# Tuning a minibinder against a WXG100 protein

The target is a WXG100 family type VII secretion protein from Pseudobutyrivibrio, possibly just one domain of it. The site is a long, largely hydrophobic helical surface with some acidic residues. The binder lays two helices along it, joined by a loop, and has 71 residues.

Target: MSDVNTHIFGEVDEMAVTSNSLTSFSDSLRDELDAIQAVVNDVAGATFGEASPQLLDVYNQLDKDLRAYVEELATIGSNVEISASNLAEIDQMAQQSIQYELG

Starting binder: SKELKKAVKILKRIIKKTKKFLRKIRKAQKKGTSGLSSSQFKTVDRLLKKIIKAAAKLKKVLEKQIKKMEQ

Folding the sequences together gives this model.
């Protein structure tokens, strides 16, 4: 009988671990991208000898793409968290229903 | 160009971290312990591969610029 409850807790734990992993990874990559941006902005603002306009265009496009991918990952992490919370709530409501009938 | 070498180092780190995370997620999915639906896993896998490709391309672009500046 406890096997069903253990299975549900295990799945919610797995979802929570994955949600946290996606969010932490996204946060870490966002910080890294911010650090690169600071470097590129400093180089572009300081006397860039023969600064290539093509460099800045490629950088801007790749930075935009990378940030979009990172934010999509964060969204998936958030959706997994919501799903885990919904599953935990459904389990609690089912247990309350049993207790309510006995009282 | 010292600063651009710092950006290259960060990009190397992004690639390494992303490859490690991809292996971790693929392993968890194969074991059935990822907590991801099939659709969610496919999207995560695709995004991580795109991050690796884009980071590698940017790294090469910055390396080319560094070489040009050191001439």
């Amino acid at each position: 009988m406890s096997d069903v409850n253990t299975h549900i807790f295990g799945e919610v734990d797995e979802m929570a671990v994955t949600s946290n992993s996606l969010t932490s990874f996204s946060d870490s990559l966002r910080d890294e991208l911010d650090a690169i941006q600071a470097v590129v902005n400093d180089v572009a603002g300081a006397t860039f000898g023969e600064a290539s306009p093509q460099l800045l265009d490629v950088y801007n496009q790749l930075d935009k793409d990378l940030r979009a991918y990172v934010e999509e990952l964060a969204t998936i992490g958030s959706n997994v968290e919501i799903s885990a919370s919904n599953l935990a709530e459904i389990d609690q409501m089912a247990q309350q229903s049993i207790q309510y009938e006995l009282g | 160009s010292k600063e651009l070498k710092k950006a290259v180092k960060i990009l190397k780190r992004i690639i390494k971290k992303t490859k490690k995370f991809l292996r971790k997620i693929r392993k968890a999915q194969k074991k059935g312990t990822s907590g991801l639906s099939s659709s969610q896993f496919k999207t995560v896998d695709r995004l991580l591969k795109k991050i690796i490709k884009a980071a590698a391309k940017l790294k090469k672009v910055l390396e080319k610029q560094i070489k040009k500046m050191e001439q």

Every structure and binding effect here is computed, not measured. Each step mutates the binder and compares the result with the parent, the best design so far.

## Step 1: Leu36 and Leu48

The variant with methionine in place of Leu36 and isoleucine in place of Leu48 is predicted to bind less strongly. In the loop, Met36 keeps the contact with target Thr18. In helix 2, Ile48 still touches target Leu73 but loses Phe25. Branching nearer the backbone may cost it reach, though either mutation could be responsible.

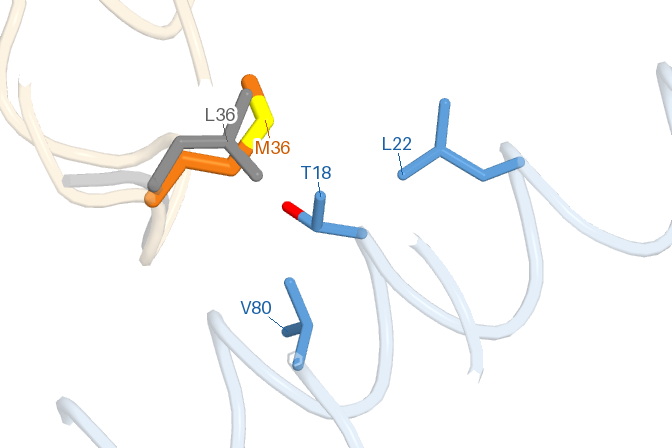
Methionine in place of Leu36 near target Thr18, Leu22 and Val80, with the old side chain gray, the new one orange and the target's residues blue. These views use one predicted model apiece and draw its polar contacts as dashes; only those that persist from model to model count as bonds in the text.

## Step 2: Leu47 and Ile51

Assuming the binder acquires tyrosine in place of Leu47 and alanine in place of Ile51, both in helix 2, the complex is predicted to be less stable. Tyr47 keeps the leucine's target partners, Tyr69, Glu72 and Leu73. Ala51 loses target Leu29 and only grazes Leu66 and Tyr69, plausibly leaving a hydrophobic gap.

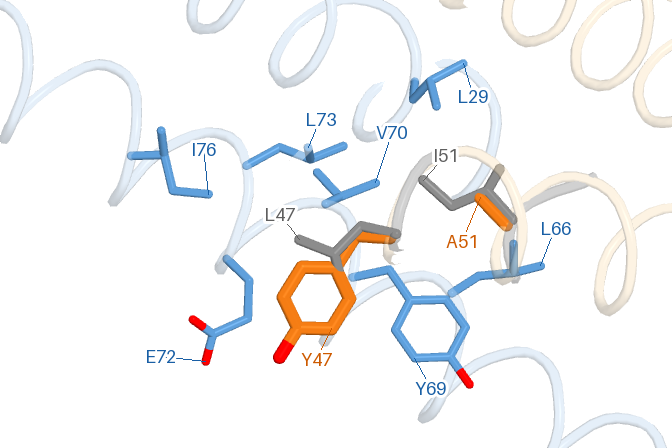
Tyrosine in place of Leu47 and alanine in place of Ile51, near target Leu29, Leu66, Tyr69 and Leu73.

## Step 3: Val44 and Leu58

Carrying tryptophan in place of Val44 and isoleucine in place of Leu58, the binder is expected to be much weaker than the parent. The whole pose changes. Val44 sits against target Leu22, Leu73 and Ile76, whereas Trp44 lands by Ile36, Val39, Val40 and Tyr59. Binder position 58 trades target Tyr59 and Leu62 for Phe25. The tryptophan may be too bulky for the original fit.

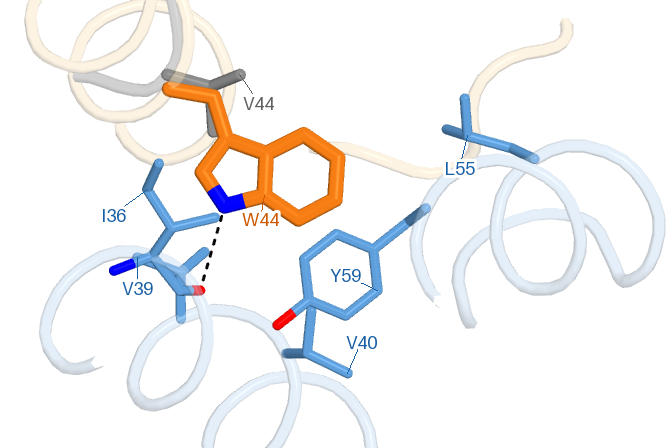
Tryptophan in place of Val44 near target Ile36, Val39, Val40 and Tyr59, with the old binder laid onto the new pose.

## Step 4: Glu3 and Leu58

With valine in place of Glu3 and arginine in place of Leu58, predicted affinity falls sharply. In helix 1, Val3 rests on target Val39 and Val43, which the glutamate only brushes. Arg58 keeps target Tyr59 and Leu62, but neighboring binder Lys57 loses its contact with that leucine. Putting a charge into a hydrophobic patch could explain the drop.

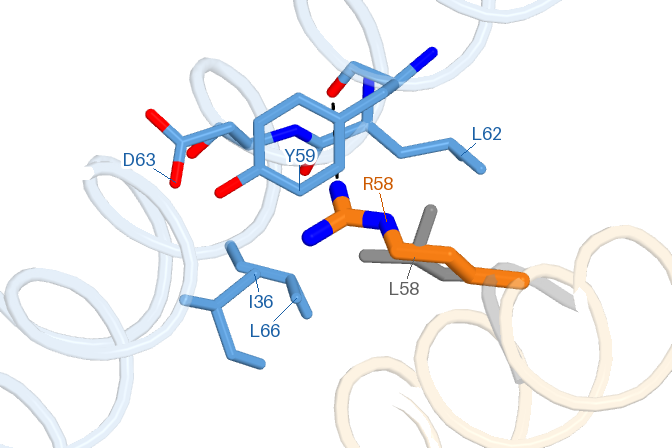
Arginine in place of Leu58 near target Tyr59, Leu62 and Asp63.

## Step 5: Leu36 and Gln65

The variant with phenylalanine in place of both Leu36 and Gln65 is predicted to bind far less strongly. Phe36 adds target Leu22, Ile76 and Val80 to Thr18, while Phe65, late in helix 2, adds target Phe48 and Ser52 to Leu55. However, binder Val44 loses target Leu22, and binder Ile10 loses target Ala35. The rings may gain their contacts by displacing better ones.

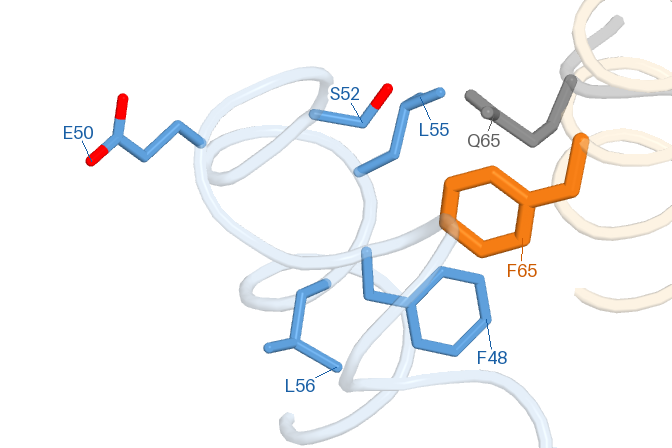
Phenylalanine in place of Gln65 near target Phe48, Ser52 and Leu55.

## Step 6: Leu11 and Lys17

Given methionine in place of Leu11 and histidine in place of Lys17, both in helix 1, the complex is expected to be much less stable. Met11 stays on target Ile36. Lys17 makes a hydrogen bond to target Ser28 and a salt bridge with Glu32, and the shorter, mostly neutral histidine makes neither, merely skimming Phe25. Those lost polar links are the likelier cause.

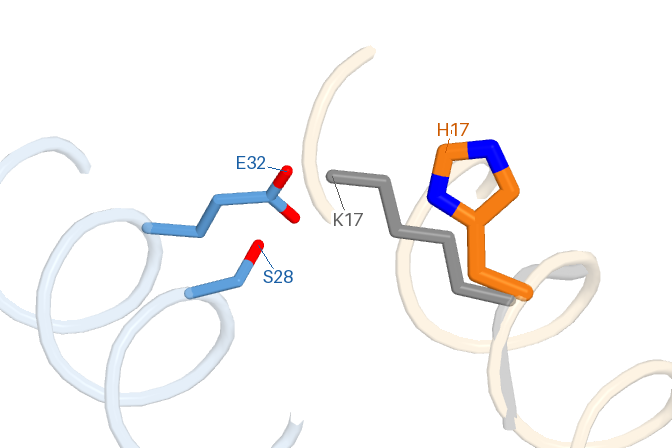
Histidine in place of Lys17 near target Ser28 and Glu32.

## Step 7: Ile25 and Arg46

Carrying methionine in place of Ile25 and glutamate in place of Arg46, the binder is predicted to be stronger than the parent. In helix 1, Met25 just reaches target Thr18, where isoleucine has no stable contact. In helix 2, Glu46 gives up the arginine's faint touch on target Glu72. These marginal contacts do not explain the gain. Both mutations carry forward into the new parent.

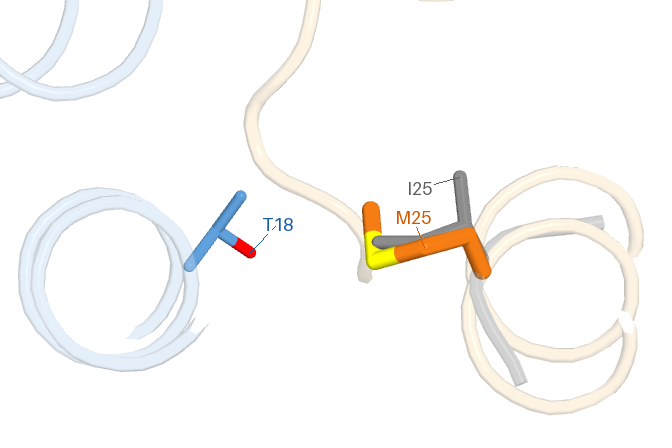
Methionine in place of Ile25 near target Thr18.

## Step 8: Ala55 and Met69

With serine in place of Ala55 and leucine in place of Met69, both in helix 2, computed affinity holds about steady. Ser55 grazes target Leu66 as alanine does. Leu69 gains a contact with target loop residue Glu50, while binder Glu3 ends up near the like charge of target Asp42. These effects may be small or may cancel, and the parent stays.

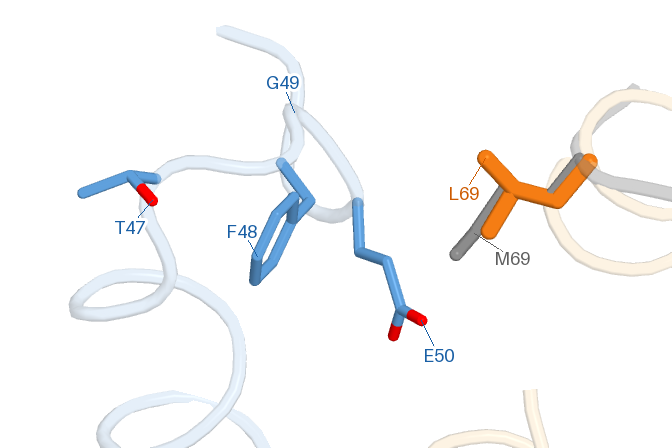
Leucine in place of Met69 near target Gly49 and Glu50.

## Step 9: Leu4 and Phe21

The variant with histidine in place of Leu4 and proline in place of Phe21 is expected to bind far less strongly. His4 leaves target Val43 and only brushes Phe48 and Leu55. Phe21 covers target Ser21, Leu22 and Phe25, of which proline retains just Phe25. Proline also lacks the backbone hydrogen a helix needs, so helix 1 may suffer in both shape and packing.

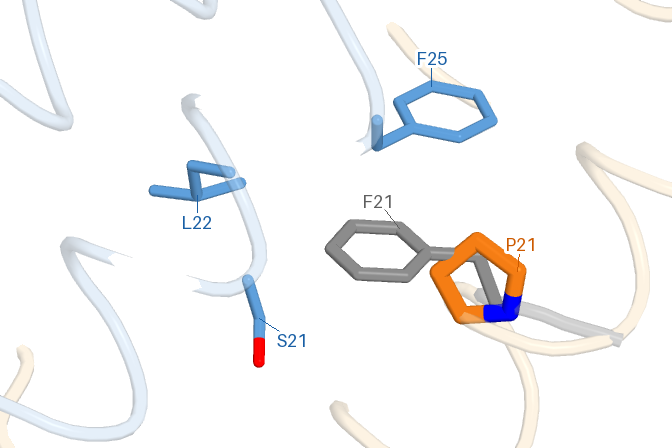
Proline in place of Phe21 near target Ser21, Leu22 and Phe25.

## Step 10: Ser34 and Leu36

If the loop takes alanine in place of Ser34 and isoleucine in place of Leu36, the modelled complex is about as stable as before. The hydrogen bond from binder position 34 to target Thr18 survives, since it uses the backbone. Ile36 keeps target Thr18 and adds Val80, with no evident benefit. The parent is retained.

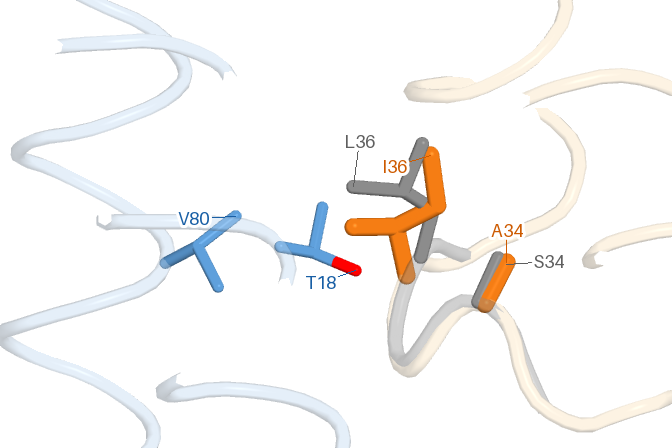
Isoleucine in place of Leu36 and alanine in place of Ser34, near target Thr18 and Val80.

## Step 11: Thr33 and Leu62

Carrying lysine in place of Thr33 and tyrosine in place of Leu62, the binder is predicted to be much weaker than the parent. Lys33 in the loop still lies against target Glu14, without forming a salt bridge. In helix 2, Tyr62 swaps a light touch on target Leu55 for Val40, and binder Ala7 loses target Val39. The larger ring may be nudging helix 1 aside.

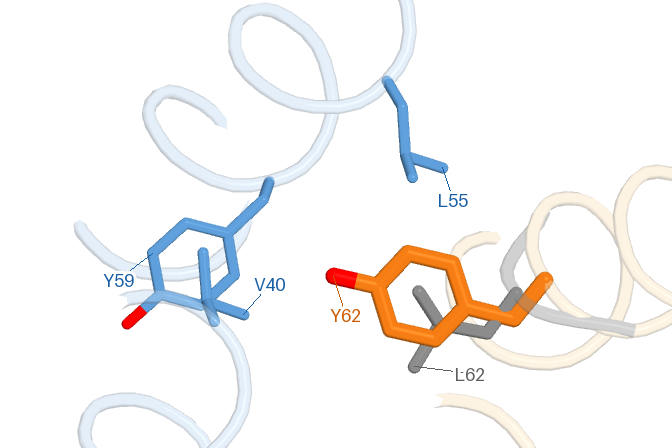
Tyrosine in place of Leu62 near target Val40, Leu55 and Tyr59.

## Step 12: Glu3 and Val61

With lysine in place of Glu3 and alanine in place of Val61, predicted affinity rises. Lys3 lies along target Asp42 and Val43 and forms a salt bridge with the aspartate, a partner glutamate would repel. In helix 2, Ala61 loosens the contact with target Val58, while binder Leu62 settles onto target Leu55. Either the charge reversal or the repacking could help, and both mutations join the parent.

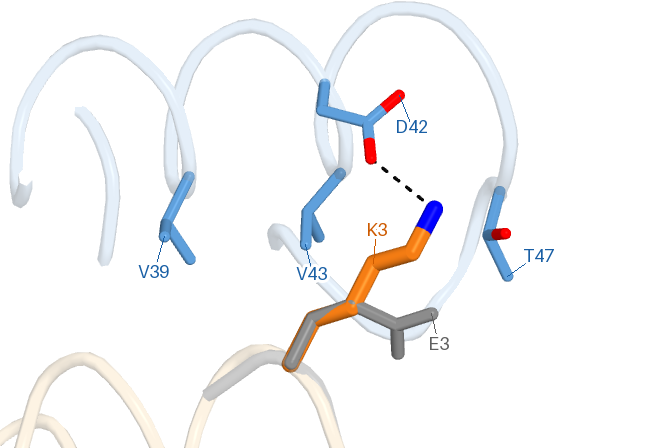
Lysine in place of Glu3 near target Val39, Asp42 and Val43.

## Step 13: Gly35 and Val44

The variant with isoleucine in place of Gly35 and leucine in place of Val44 is predicted to bind less strongly. Ile35 packs against target Met15, Val80 and Leu87, which looks attractive. But binder Thr33 loses target Glu14, and hydrogen bonds disappear from binder Ser34 to target Thr18 and from binder Lys24 to target Ser21. Leu44 also loses target Leu73. The loop may need glycine's flexibility, or position 44 may lack room.

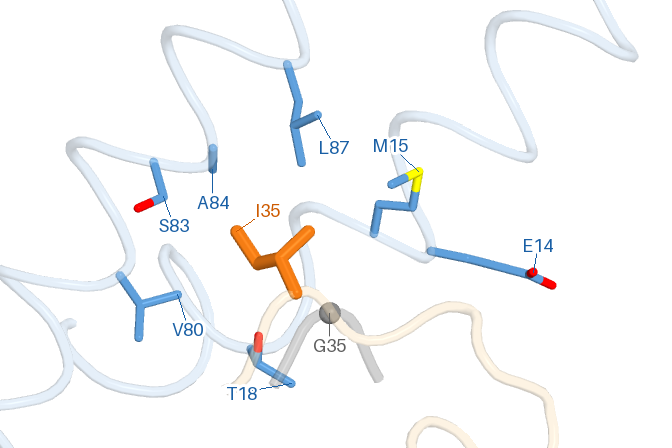
Isoleucine in place of Gly35 near target Met15, Val80 and Leu87.

## Step 14: Ala54 and Leu62

Assuming helix 2 acquires serine in place of Ala54 and alanine in place of Leu62, the complex is expected to be about as stable as before. Ser54 stays on target Leu66. Ala62 largely lets go of target Leu55, but binder Leu4 moves there from target Val43, and binder Gln65 gains a hydrogen bond to target Ser52. This rearrangement may offset the smaller side chain. The parent stands.

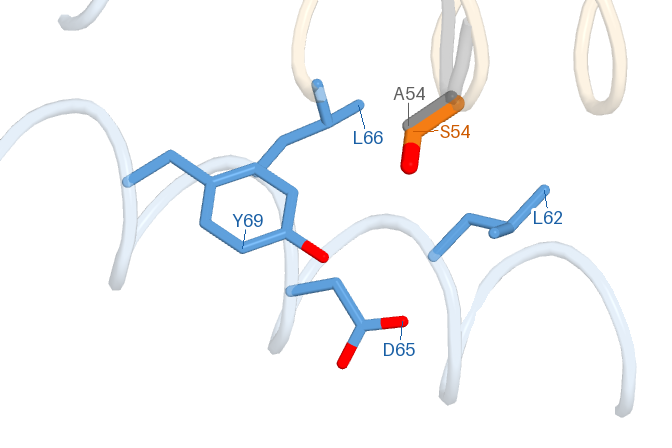
Serine in place of Ala54 near target Leu62, Leu66 and Tyr69.

## Step 15: Ile10 and Leu47

Carrying valine in place of Ile10 and tyrosine in place of Leu47, the binder is predicted to roughly match the parent, which is kept. In helix 1, Val10 loses target Ala35 but holds Glu32 and Ile36. Tyr47 again keeps target Tyr69, Glu72 and Leu73. Its apparent tolerance points toward Ala51 as the problem in step 2, although the other residues differ between the steps.

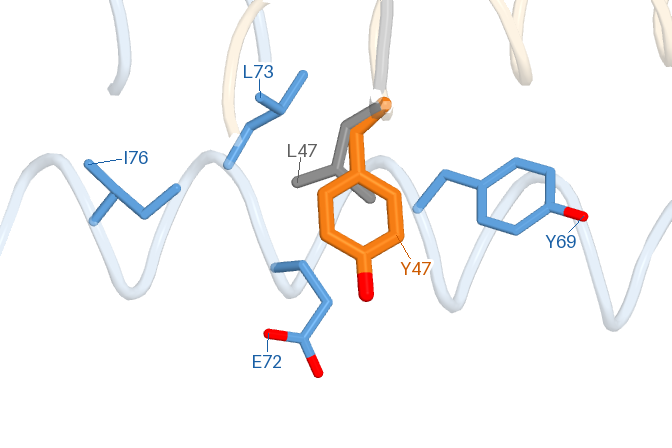
Tyrosine in place of Leu47 near target Tyr69, Glu72 and Leu73.

## Step 16: Leu11 and Phe21

With methionine in place of Leu11 and tyrosine in place of Phe21, computed affinity is roughly unchanged. Tyr21 preserves the ring's packing and adds hydrogen bonds to target Ser21 and the backbone of Leu22. Binder Lys24 loses its own bond to that serine, perhaps cancelling the gain. Met11 again holds target Ile36, adding to the suspicion on His17 in step 6. Neither mutation is kept.

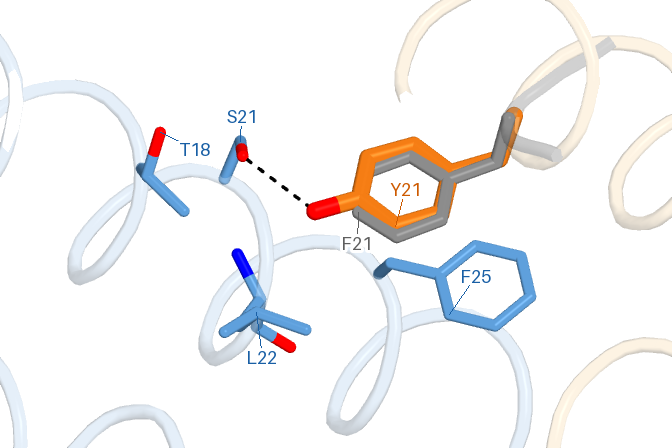
Tyrosine in place of Phe21 near target Ser21, Leu22 and Phe25.

## The resulting design

The best design comes from step 12, with lysine in place of Glu3, methionine in place of Ile25, glutamate in place of Arg46 and alanine in place of Val61. It is predicted to bind far better than the start, with a confidently modelled interface.

Final binder: SKKLKKAVKILKRIIKKTKKFLRKMRKAQKKGTSGLSSSQFKTVDELLKKIIKAAAKLKKALEKQIKKMEQ

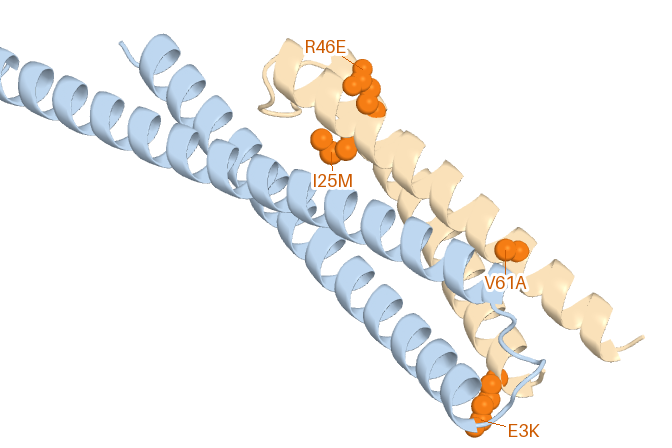
The whole final complex, with the target pale blue, the binder pale orange and side chains that differ from the start as orange spheres.

## What this target wants

Mutations come in pairs, so preferences at single positions are inferences. The predictions favor a hydrophobic core of well-fitted side chains. On helix 2, that means binder Val44 against target Leu22, Leu73 and Ile76, Leu48 reaching target Phe25, Ile51 against target Leu29, Leu66 and Tyr69, and Leu58 against target Tyr59 and Leu62. Helix 1 contributes aliphatic residues at 4, 10, 11 and 14, plus an aromatic ring at 21 over target Leu22 and Phe25.

Beside that core, they favor positive charges facing target acids: binder Lys3 at Asp42, and binder Arg13 and Lys17 at Glu32. In the loop, they favor keeping Gly35 and the backbone bond to target Thr18. Modest swaps at binder positions 10, 11, 34, 47, 54 and 55 appear tolerated.

They argue against enlarging binder position 44, shrinking 51, charging 58, shortening Lys17 or putting proline in helix 1. Aromatic rings at 36, 62 and 65 also appear only in designs predicted to be much weaker. Extra contacts seem to be worth little here when they displace the existing fit.